The target is the DOC domain of the probable E3 ubiquitin-protein ligase HERC2 from Drosophila melanogaster.

Target sequence: TSATLPSLGDSCSQMPPSDLIEDWSRCIRSLTVSSNEAAAKHLLNGSNQPWQSCSSGPCRHWIRLELHDRILVHSLTLKVSPEDHSHMPSLLEIRVGDCVDSLKEYTWIPVPAGASRVLLMQQVPTYYPWVEVVVKQCQNNGIQCKIHGIKFVGRRQQPDLQHILANAQFLASEYSAGV

Starting minibinder sequence: SSIAEERFRPALDIVIERLVEEGYEVEEAIEAAEQLAERFIEAGEGLSPEKAAEIFERAIEETEEEDRERRRRRNQ

This is the structural model for those sequences.
């Protein structure tokens, strides 16, 4: 945002400094996919080439994100193309969790015909180190899917202030005692 | 206390700025900095404002490392 407004002296204002992180490499530690790993790079590199799942791979198509420590999902958007017909997703499940082996359902998202962008998550207040997008159905009962990109915008979760203050007091006491 | 705030004023400005960078509201950051000044006085008279600022930065780093280690144990 261009919110370089001078301080107005109104501390109740909801004009915080921009803390959004649009550089995905600062937000996403790893990206893996259910199949066709060679094309996975297209999801984040802005090339507009699709990732297409394999027809002979697992029956469940997914994209899995590992987030950096304390990165919250501000927004996660999927780029799709209605011109892909039966390769276009029609129903998505978002899964989240602390451990990749025990992800849980976060929400289900229908994808309307004609969509080119699908908002998957927005302003998530909880830190999840793992986020998985599962393609539950494709249009016209298709068995492969094409995803043309992922847009991730992150925000850094605040550290526990009282824990910081306690650690600072401890370190100050150590310094005074051991110097 | 106003005595603690005066002694550590240069460090408090650094603390406030850093907490605002971490996403805290300015008023919250000021209150935390004032609490920190009182804790630094309790630690002893040998603590300079420059060292206090260094200790604060280390405290943030250690808090983040402790949180990361706690998550690693849960994920193992």
């Amino acid at each position: 945002t261009s919110a370089t407004l001078p301080s107005l002296g109104d501390s109740c204002s909801q004009m915080p400094p921009s803390d959004l992180i649009e550089d995905w490499s600062r937000c996403i530690r790893s990206l893996t996919v259910s199949s066709n790993e060679a094309a996975a790079k297209h999801l984040l590199n802005g090339s507009n080439q699709p990732w297409q799942s394999c027809s002979s791979g697992p029956c469940r198509h997914w994209i899995r994100l590992e987030l950096h420590d304390r990165i919250l999902v501000h927004s996660l958007t999927l780029k799709v193309s209605p011109e892909d017909h039966s390769h276009m997703p029609s129903l998505l499940e978002i899964r989240v969790g602390d451990c990749v082996d025990s992800l849980k359902e976060y929400t289900w998202i229908p994808v309307p015909a004609g969509a080119s962008r699908v908002l998957l998550m927005q302003q998530v207040p909880t830190y999840y180190p793992w986020v998985e997008v599962v393609v539950k159905q494709c249009q016209n009962n298709g068995i492969q899917c094409k995803i043309h990109g992922i847009k991730f915008v992150g925000r850094r979760q605040q550290p526990d202030l009282q824990h910081i203050l306690a650690n600072a007091q401890f370190l100050a006491s150590e310094y005074s005692a051991g110097v | 206390s106003s005595i603690a705030e005066e002694r550590f004023r240069p460090a408090l400005d650094i603390v406030i700025e850093r907490l605002v960078e971490e996403g805290y509201e300015v008023e919250e950051a000021i209150e935390a900095a004032e609490q920190l000044a009182e804790r630094f006085i309790e630690a002893g008279e040998g603590l300079s404002p420059e060292k206090a600022a260094e200790i604060f930065e280390r405290a943030i780093e250690e808090t983040e490392e402790e949180d990361r280690e706690r998550r690693r144990r849960r994920n193992q």

All structures and binding effects here are model predictions, so experiments might show something different.

## Methionine at 75

What does swapping N to M at position 75 of the binder do? The variant comes out level in the prediction, so the starting design remains the current lead. N75, in helix 3, rests against target D98 and hydrogen bonds to its backbone. Methionine only grazes target D98 and P129, which suggests the bond is dispensable at this stage.

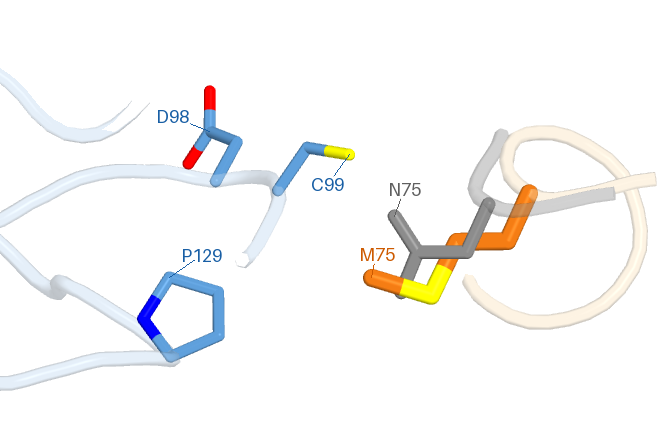
N (gray) to M (orange) at position 75, with target D98, C99 and P129 in blue. The close-ups each come from a single predicted structure, whose polar contacts are dashed; some don't hold up in repeat predictions, and the text doesn't count them.

## Arginine at 24

How does Y to R at position 24 fare? It ties with the current lead in the prediction and is not kept. From the loop after helix 1, both side chains lie against target Q158 and L161 and hydrogen bond to the backbone of P159. Arginine's long stem and polar tip apparently cover for tyrosine's ring and hydroxyl.

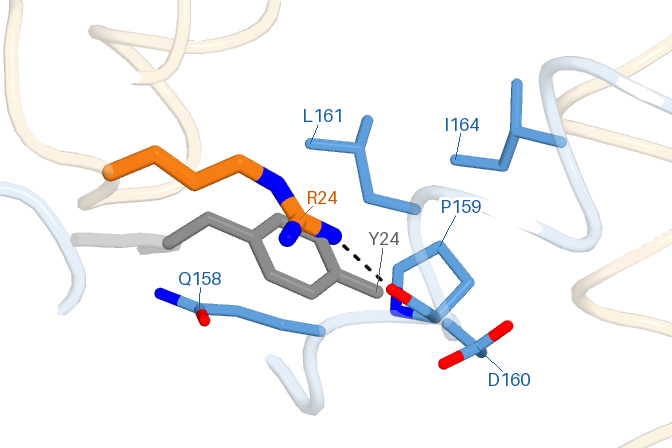
Y to R at position 24, with target Q158, P159 and L161.

## Positions 39, 59 and 62

What if R to M at position 39, A to T at position 59 and E to W at position 62 come together? The variant comes out behind in the prediction. In the current lead, R39 in helix 2 meets target L165 and Q169, while in helix 3, A59 sits against target N167 and A168, and E62 against L171. The variant cannot be placed reliably on the target, so its contacts are unknown and no single swap can be blamed.

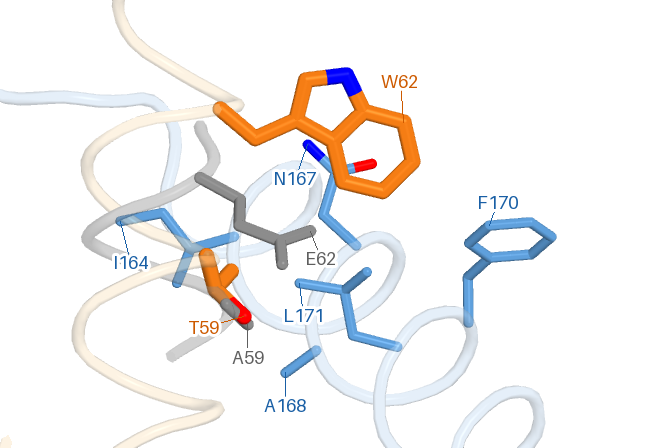
A to T at position 59 and E to W at position 62, with target N167, A168 and L171.

## Positions 53, 64 and 71

What about A to L at position 53, E to I at position 64 and R to E at position 71? This variant comes out ahead in the prediction, and all three helix 3 swaps enter the current lead. Position 53 has no lasting target contact either way. I64 gives up a salt bridge with target R70 but lays a nonpolar side chain against R70 and P159. Position 71 trades contact with target Y127 for a hydrogen bond to Q157. This variant alone cannot divide the credit.

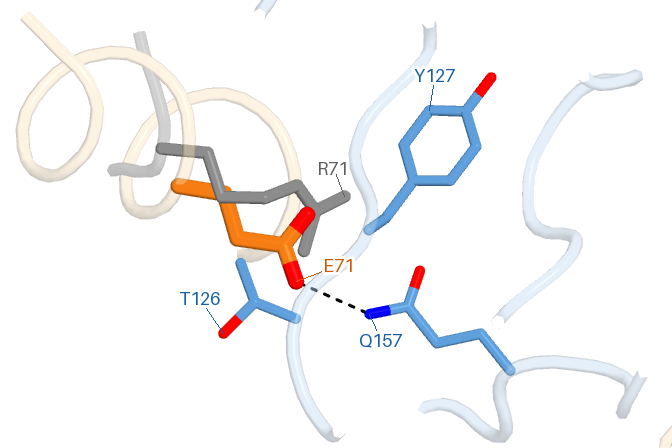
R to E at position 71, with the old binder laid onto the new pose, near target Y127 and Q157.

## Methionine at 62

Does E to M at position 62 make a difference? The prediction puts it level, and E62 stays. Glutamate touches target L171, whereas methionine spreads across N167, F170 and L171. A nonpolar chain is a natural match for phenylalanine and leucine, yet the wider contact brings no predicted gain.

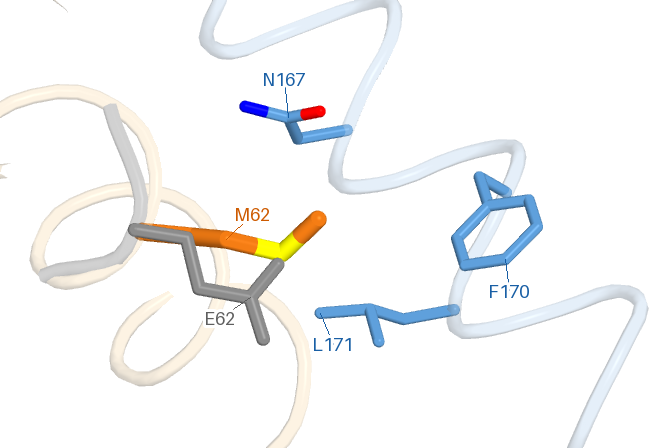
E to M at position 62, with target N167, F170 and L171.

## Tryptophan at 64

What happens with I to W at position 64? It comes out even in the prediction and is set aside. Tryptophan keeps target R70, leaves P159, and reaches D69, Y127 and Q157, hydrogen bonding to the last. Binder E71 loses its own bond to Q157, so gains and losses may cancel.

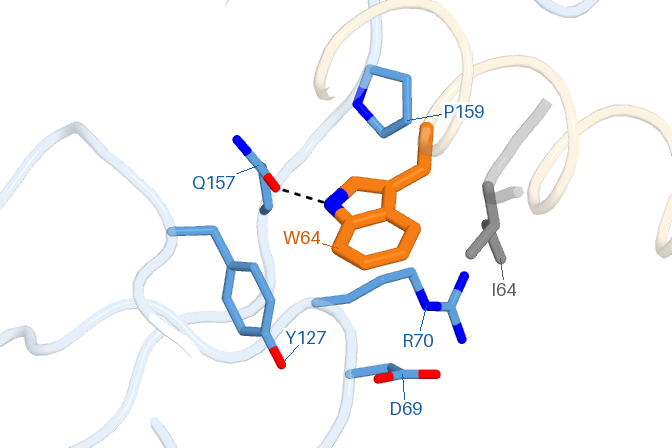
I to W at position 64, with target D69, R70, Y127 and Q157.

## Methionine at 63

How does T to M at position 63 compare? It falls behind in the prediction. This helix 3 residue still touches target H163 and I164, but threonine's hydrogen bond to target N167 disappears, as does the one from binder E66. Either the missing bonds or methionine's extra length could be responsible.

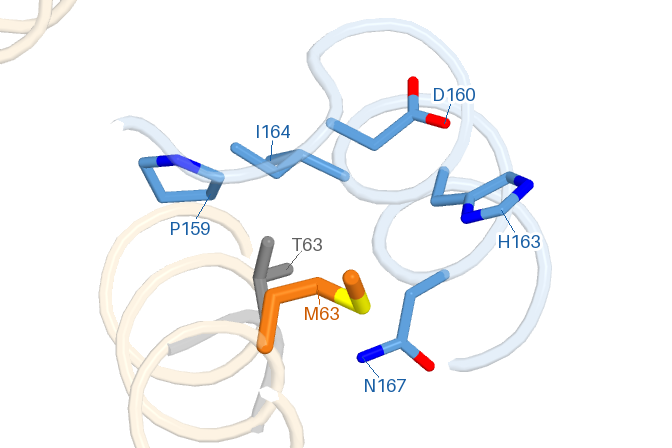
T to M at position 63, with target H163, I164 and N167.

## Arginine at 71

What does E to R at position 71, restoring the starting residue, do? The variant comes out slightly behind in the prediction. Arginine gives up the hydrogen bond to target Q157 for a salt bridge with D98 and contact with T126 and Y127. The small gap suggests that E71 supplies only part of the earlier three-swap gain.

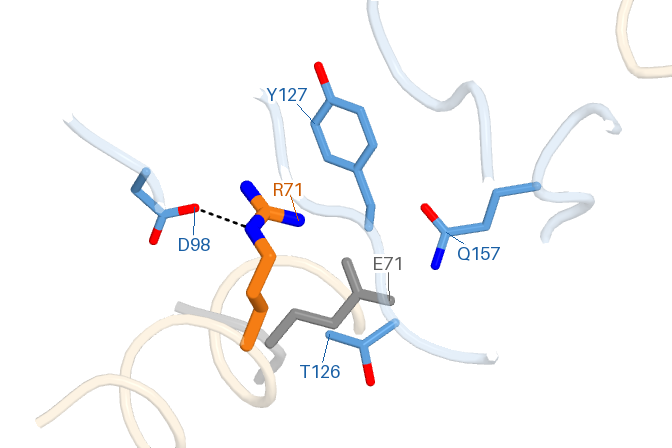
E to R at position 71, with target D98, T126, Y127 and Q157.

## Alanine at 63

And T to A at position 63? The prediction shows a tie, so T63 stays. Alanine keeps contact with target H163 and I164, while binder positions 63 and 66 lose their hydrogen bonds to target N167. Methionine loses those same bonds, so its setback more likely reflects bulk.

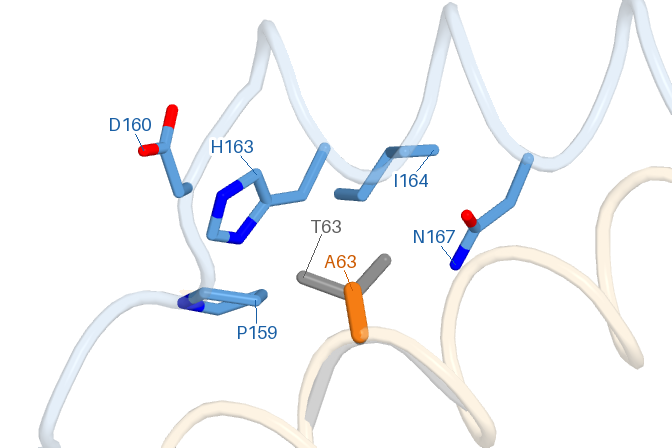
T to A at position 63, with target H163, I164 and N167.

## Glycine at 71

Where does E to G at position 71 land? It comes out behind in the prediction. The hydrogen bond to target Q157 goes, and glycine merely brushes target T126. Unlike arginine, it offers no side chain in exchange, and its flexibility may also loosen helix 3.

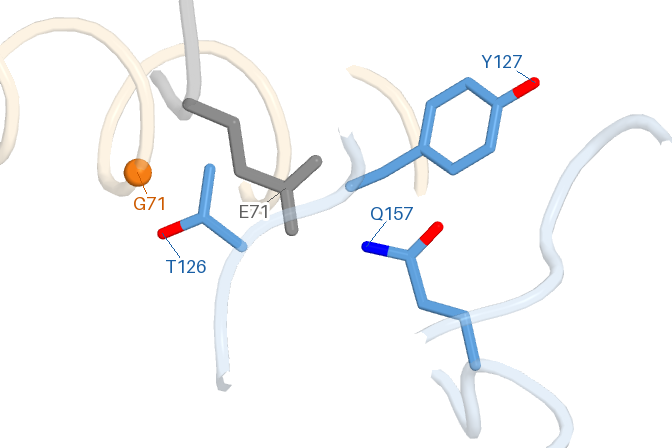
E to G at position 71, with target T126 and Q157.

## Positions 8, 27 and 63

What comes of combining F to Y at position 8, E to D at position 27 and T to A at position 63? The prediction places this variant behind. Positions 8 and 27, in helices 1 and 2, make no consistent target contact before or after, and A63 still meets target H163 and I164. Binder L19 and A32, however, lose touch with target L161. Since A63 alone is neutral, the other swaps or the combination may shift how the helices sit.

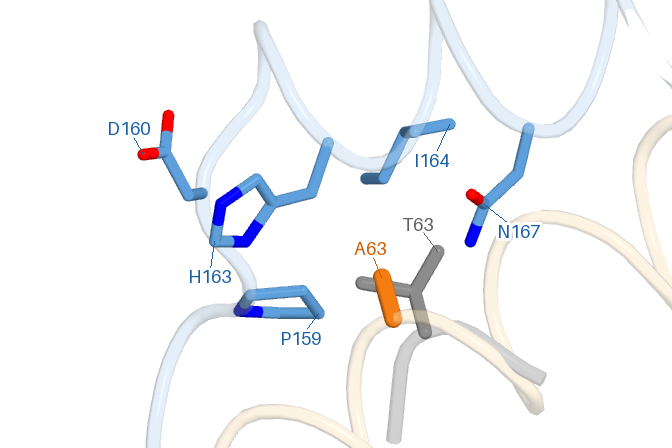
T to A at position 63, with target H163, I164 and N167.

## Serine at 25

Does E to S at position 25 matter? It comes out level in the prediction and is not carried forward. Neither residue at this loop position holds a steady target contact, which probably explains why removing the charge changes so little.

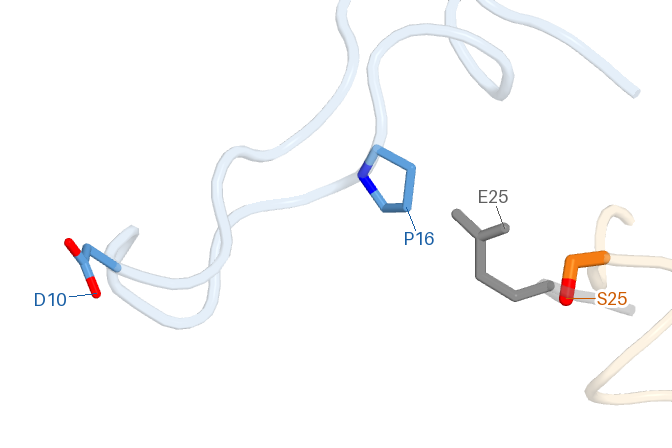
E to S at position 25, with target D10 and P16.

## Glutamine at 67

How does D to Q at position 67 do? It comes out ahead in the prediction and becomes the current lead. In helix 3, aspartate only skims target P159, D160 and H163, and glutamine only skims Q157, so the contacts do not explain the gain. Removing a negative charge near target D160 might help, as might glutamine's greater preference for helices.

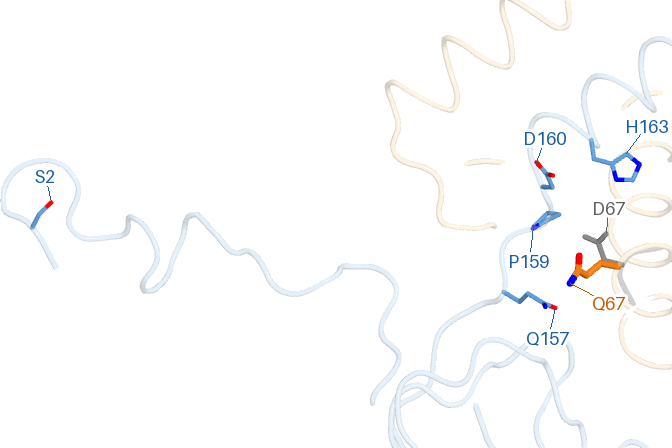
D to Q at position 67, with target Q157, P159, D160 and H163.

## Glutamate at 64

What does I to E at position 64, restoring the starting residue, do? The variant lands far behind in the prediction. Glutamate keeps target P159 but loses R70, without recovering its original salt bridge, and binder E22 loses its bridge to R70 too. With isoleucine and tryptophan faring alike, this spot seems to prefer a sizeable hydrophobic side chain despite the nearby positive charge.

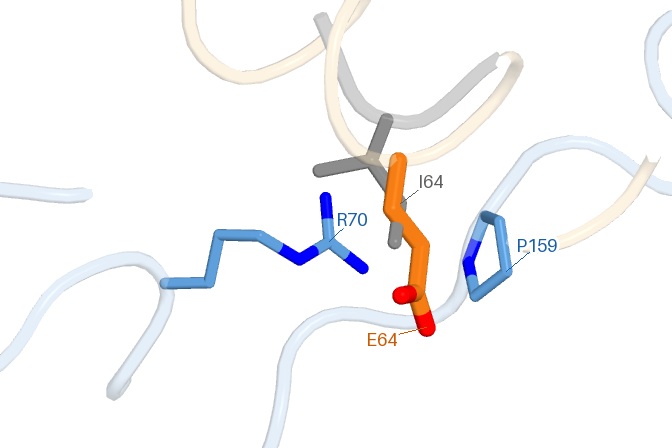
I to E at position 64, with target R70 and P159.

## Positions 45, 62 and 63

What if E to P at position 45 joins E to M at position 62 and T to A at position 63? The variant draws level in the prediction, and none of the swaps is kept. Loop position 45 has no regular target contact in either form. M62 settles against target N167 and L171, which E62 now only grazes, while A63 loses the hydrogen bond to N167. The result echoes those two swaps made singly.

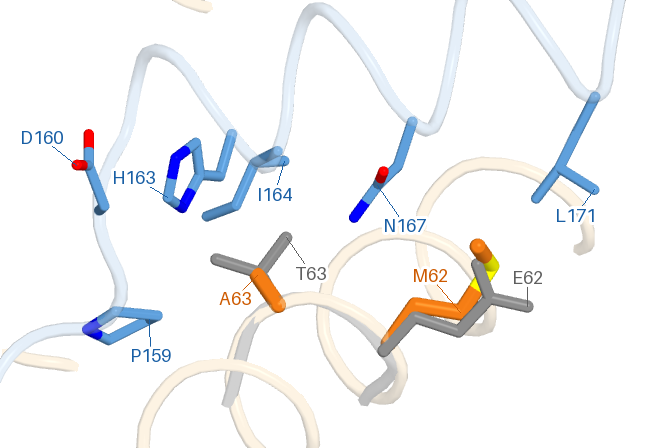
T to A at position 63 and E to M at position 62, with target H163, I164, N167 and L171.

## Positions 51, 68 and 75

How do K to M at position 51, R to Y at position 68 and N to V at position 75 fare together? These helix 3 swaps come out far behind in the prediction. M51 keeps the contact with target Y175. Y68 stays against target Y127, but leaves P129 and replaces a salt bridge to D98 with a hydrogen bond. V75 touches only target T126, whereas N75 meets Y128 and hydrogen bonds to D98 and, through its backbone, K104. Weaker polar pairing around D98 is a plausible cause, though no swap is isolated.

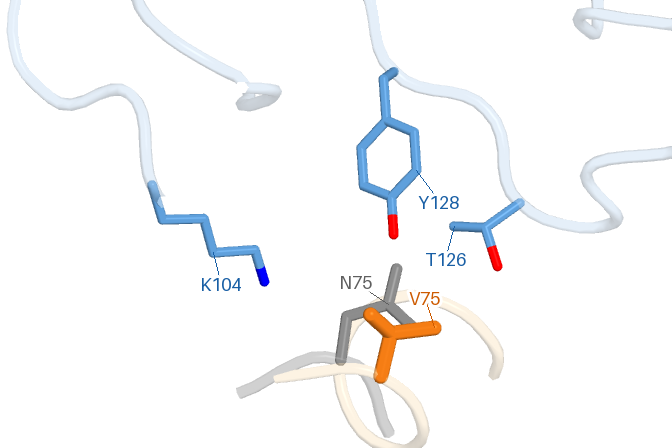
N to V at position 75, with the old binder laid onto the new pose, near target K104, T126 and Y128.

## Asparagine at 23

What follows from G to N at position 23? It comes out slightly ahead in the prediction and joins the current lead. This loop residue keeps its backbone hydrogen bond to target Q158 and now has a side chain to rest against target D19. Binder E22 also gains a backbone bond to Q158, so the loop may be a little better seated.

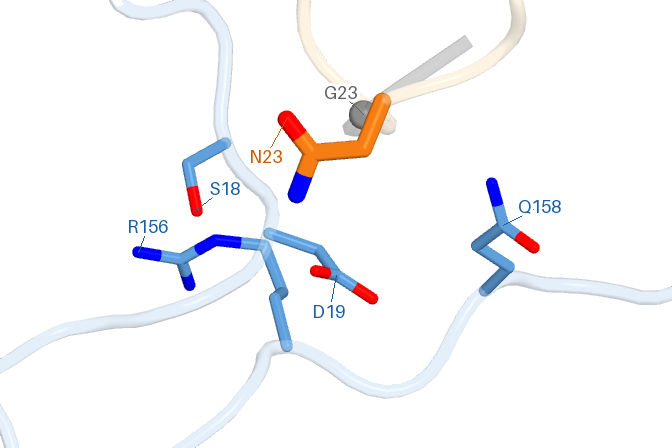
G to N at position 23, with target D19 and Q158.

## Isoleucine at 22

What about E to I at position 22? The prediction puts it far behind. At the end of helix 1, E22 forms a salt bridge with target R70, bonds through its backbone to Q158 and touches P159. Isoleucine retains only P159, and binder R18 now lies close to the like-charged target R70. Losing the charge pairing probably contributes, along with hydrogen bonds lost along helix 3.

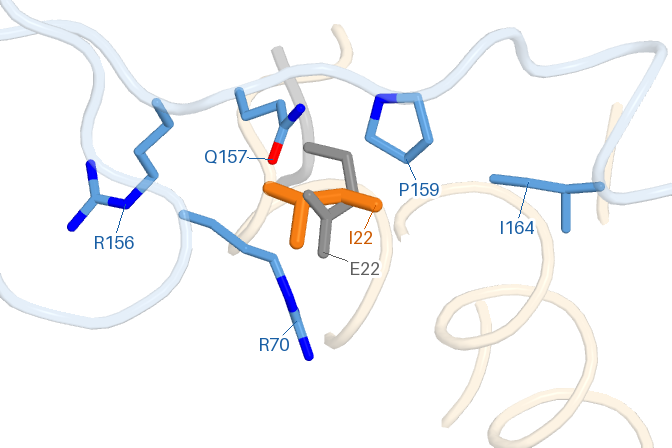
E to I at position 22, with target R70 and P159.

## The resulting design

Which design leads overall? The variant that adds N23 does, coming out far ahead of the start in the prediction, with a confidently modelled interface. It carries G to N at position 23, A to L at position 53, E to I at position 64, D to Q at position 67 and R to E at position 71.

Final sequence: SSIAEERFRPALDIVIERLVEENYEVEEAIEAAEQLAERFIEAGEGLSPEKALEIFERAIEETIEEQRERERRRNQ

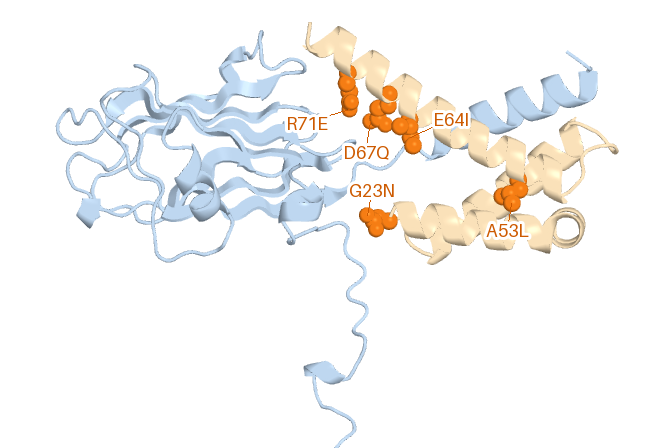
The whole final complex, with the target pale blue, the binder pale orange and side chains that differ from the start as orange spheres.

What does this target want from a binder? The predicted interface rests on a largely nonpolar face against the target helix running from L161 to Y175, supplied by binder L19, A32, L36, F40, I55, F56, A59 and I60, most of them untested by swaps. Around target R70 and P159, the predictions favor glutamate at binder position 22 and a hydrophobic residue at 64. They also favor glutamine at 67 and, by small margins, asparagine at 23 and glutamate over arginine at 71. Position 63 does best small, as threonine or alanine, while 24, 25 and 62 tolerate the single swaps tried.

The predictions argue against isoleucine at 22, glutamate at 64, methionine at 63 and glycine at 71. Less certainly, since the evidence comes from combined swaps, they favor leaving binder R39 and A59 alone and preserving the polar contacts of R68 and N75 near target D98.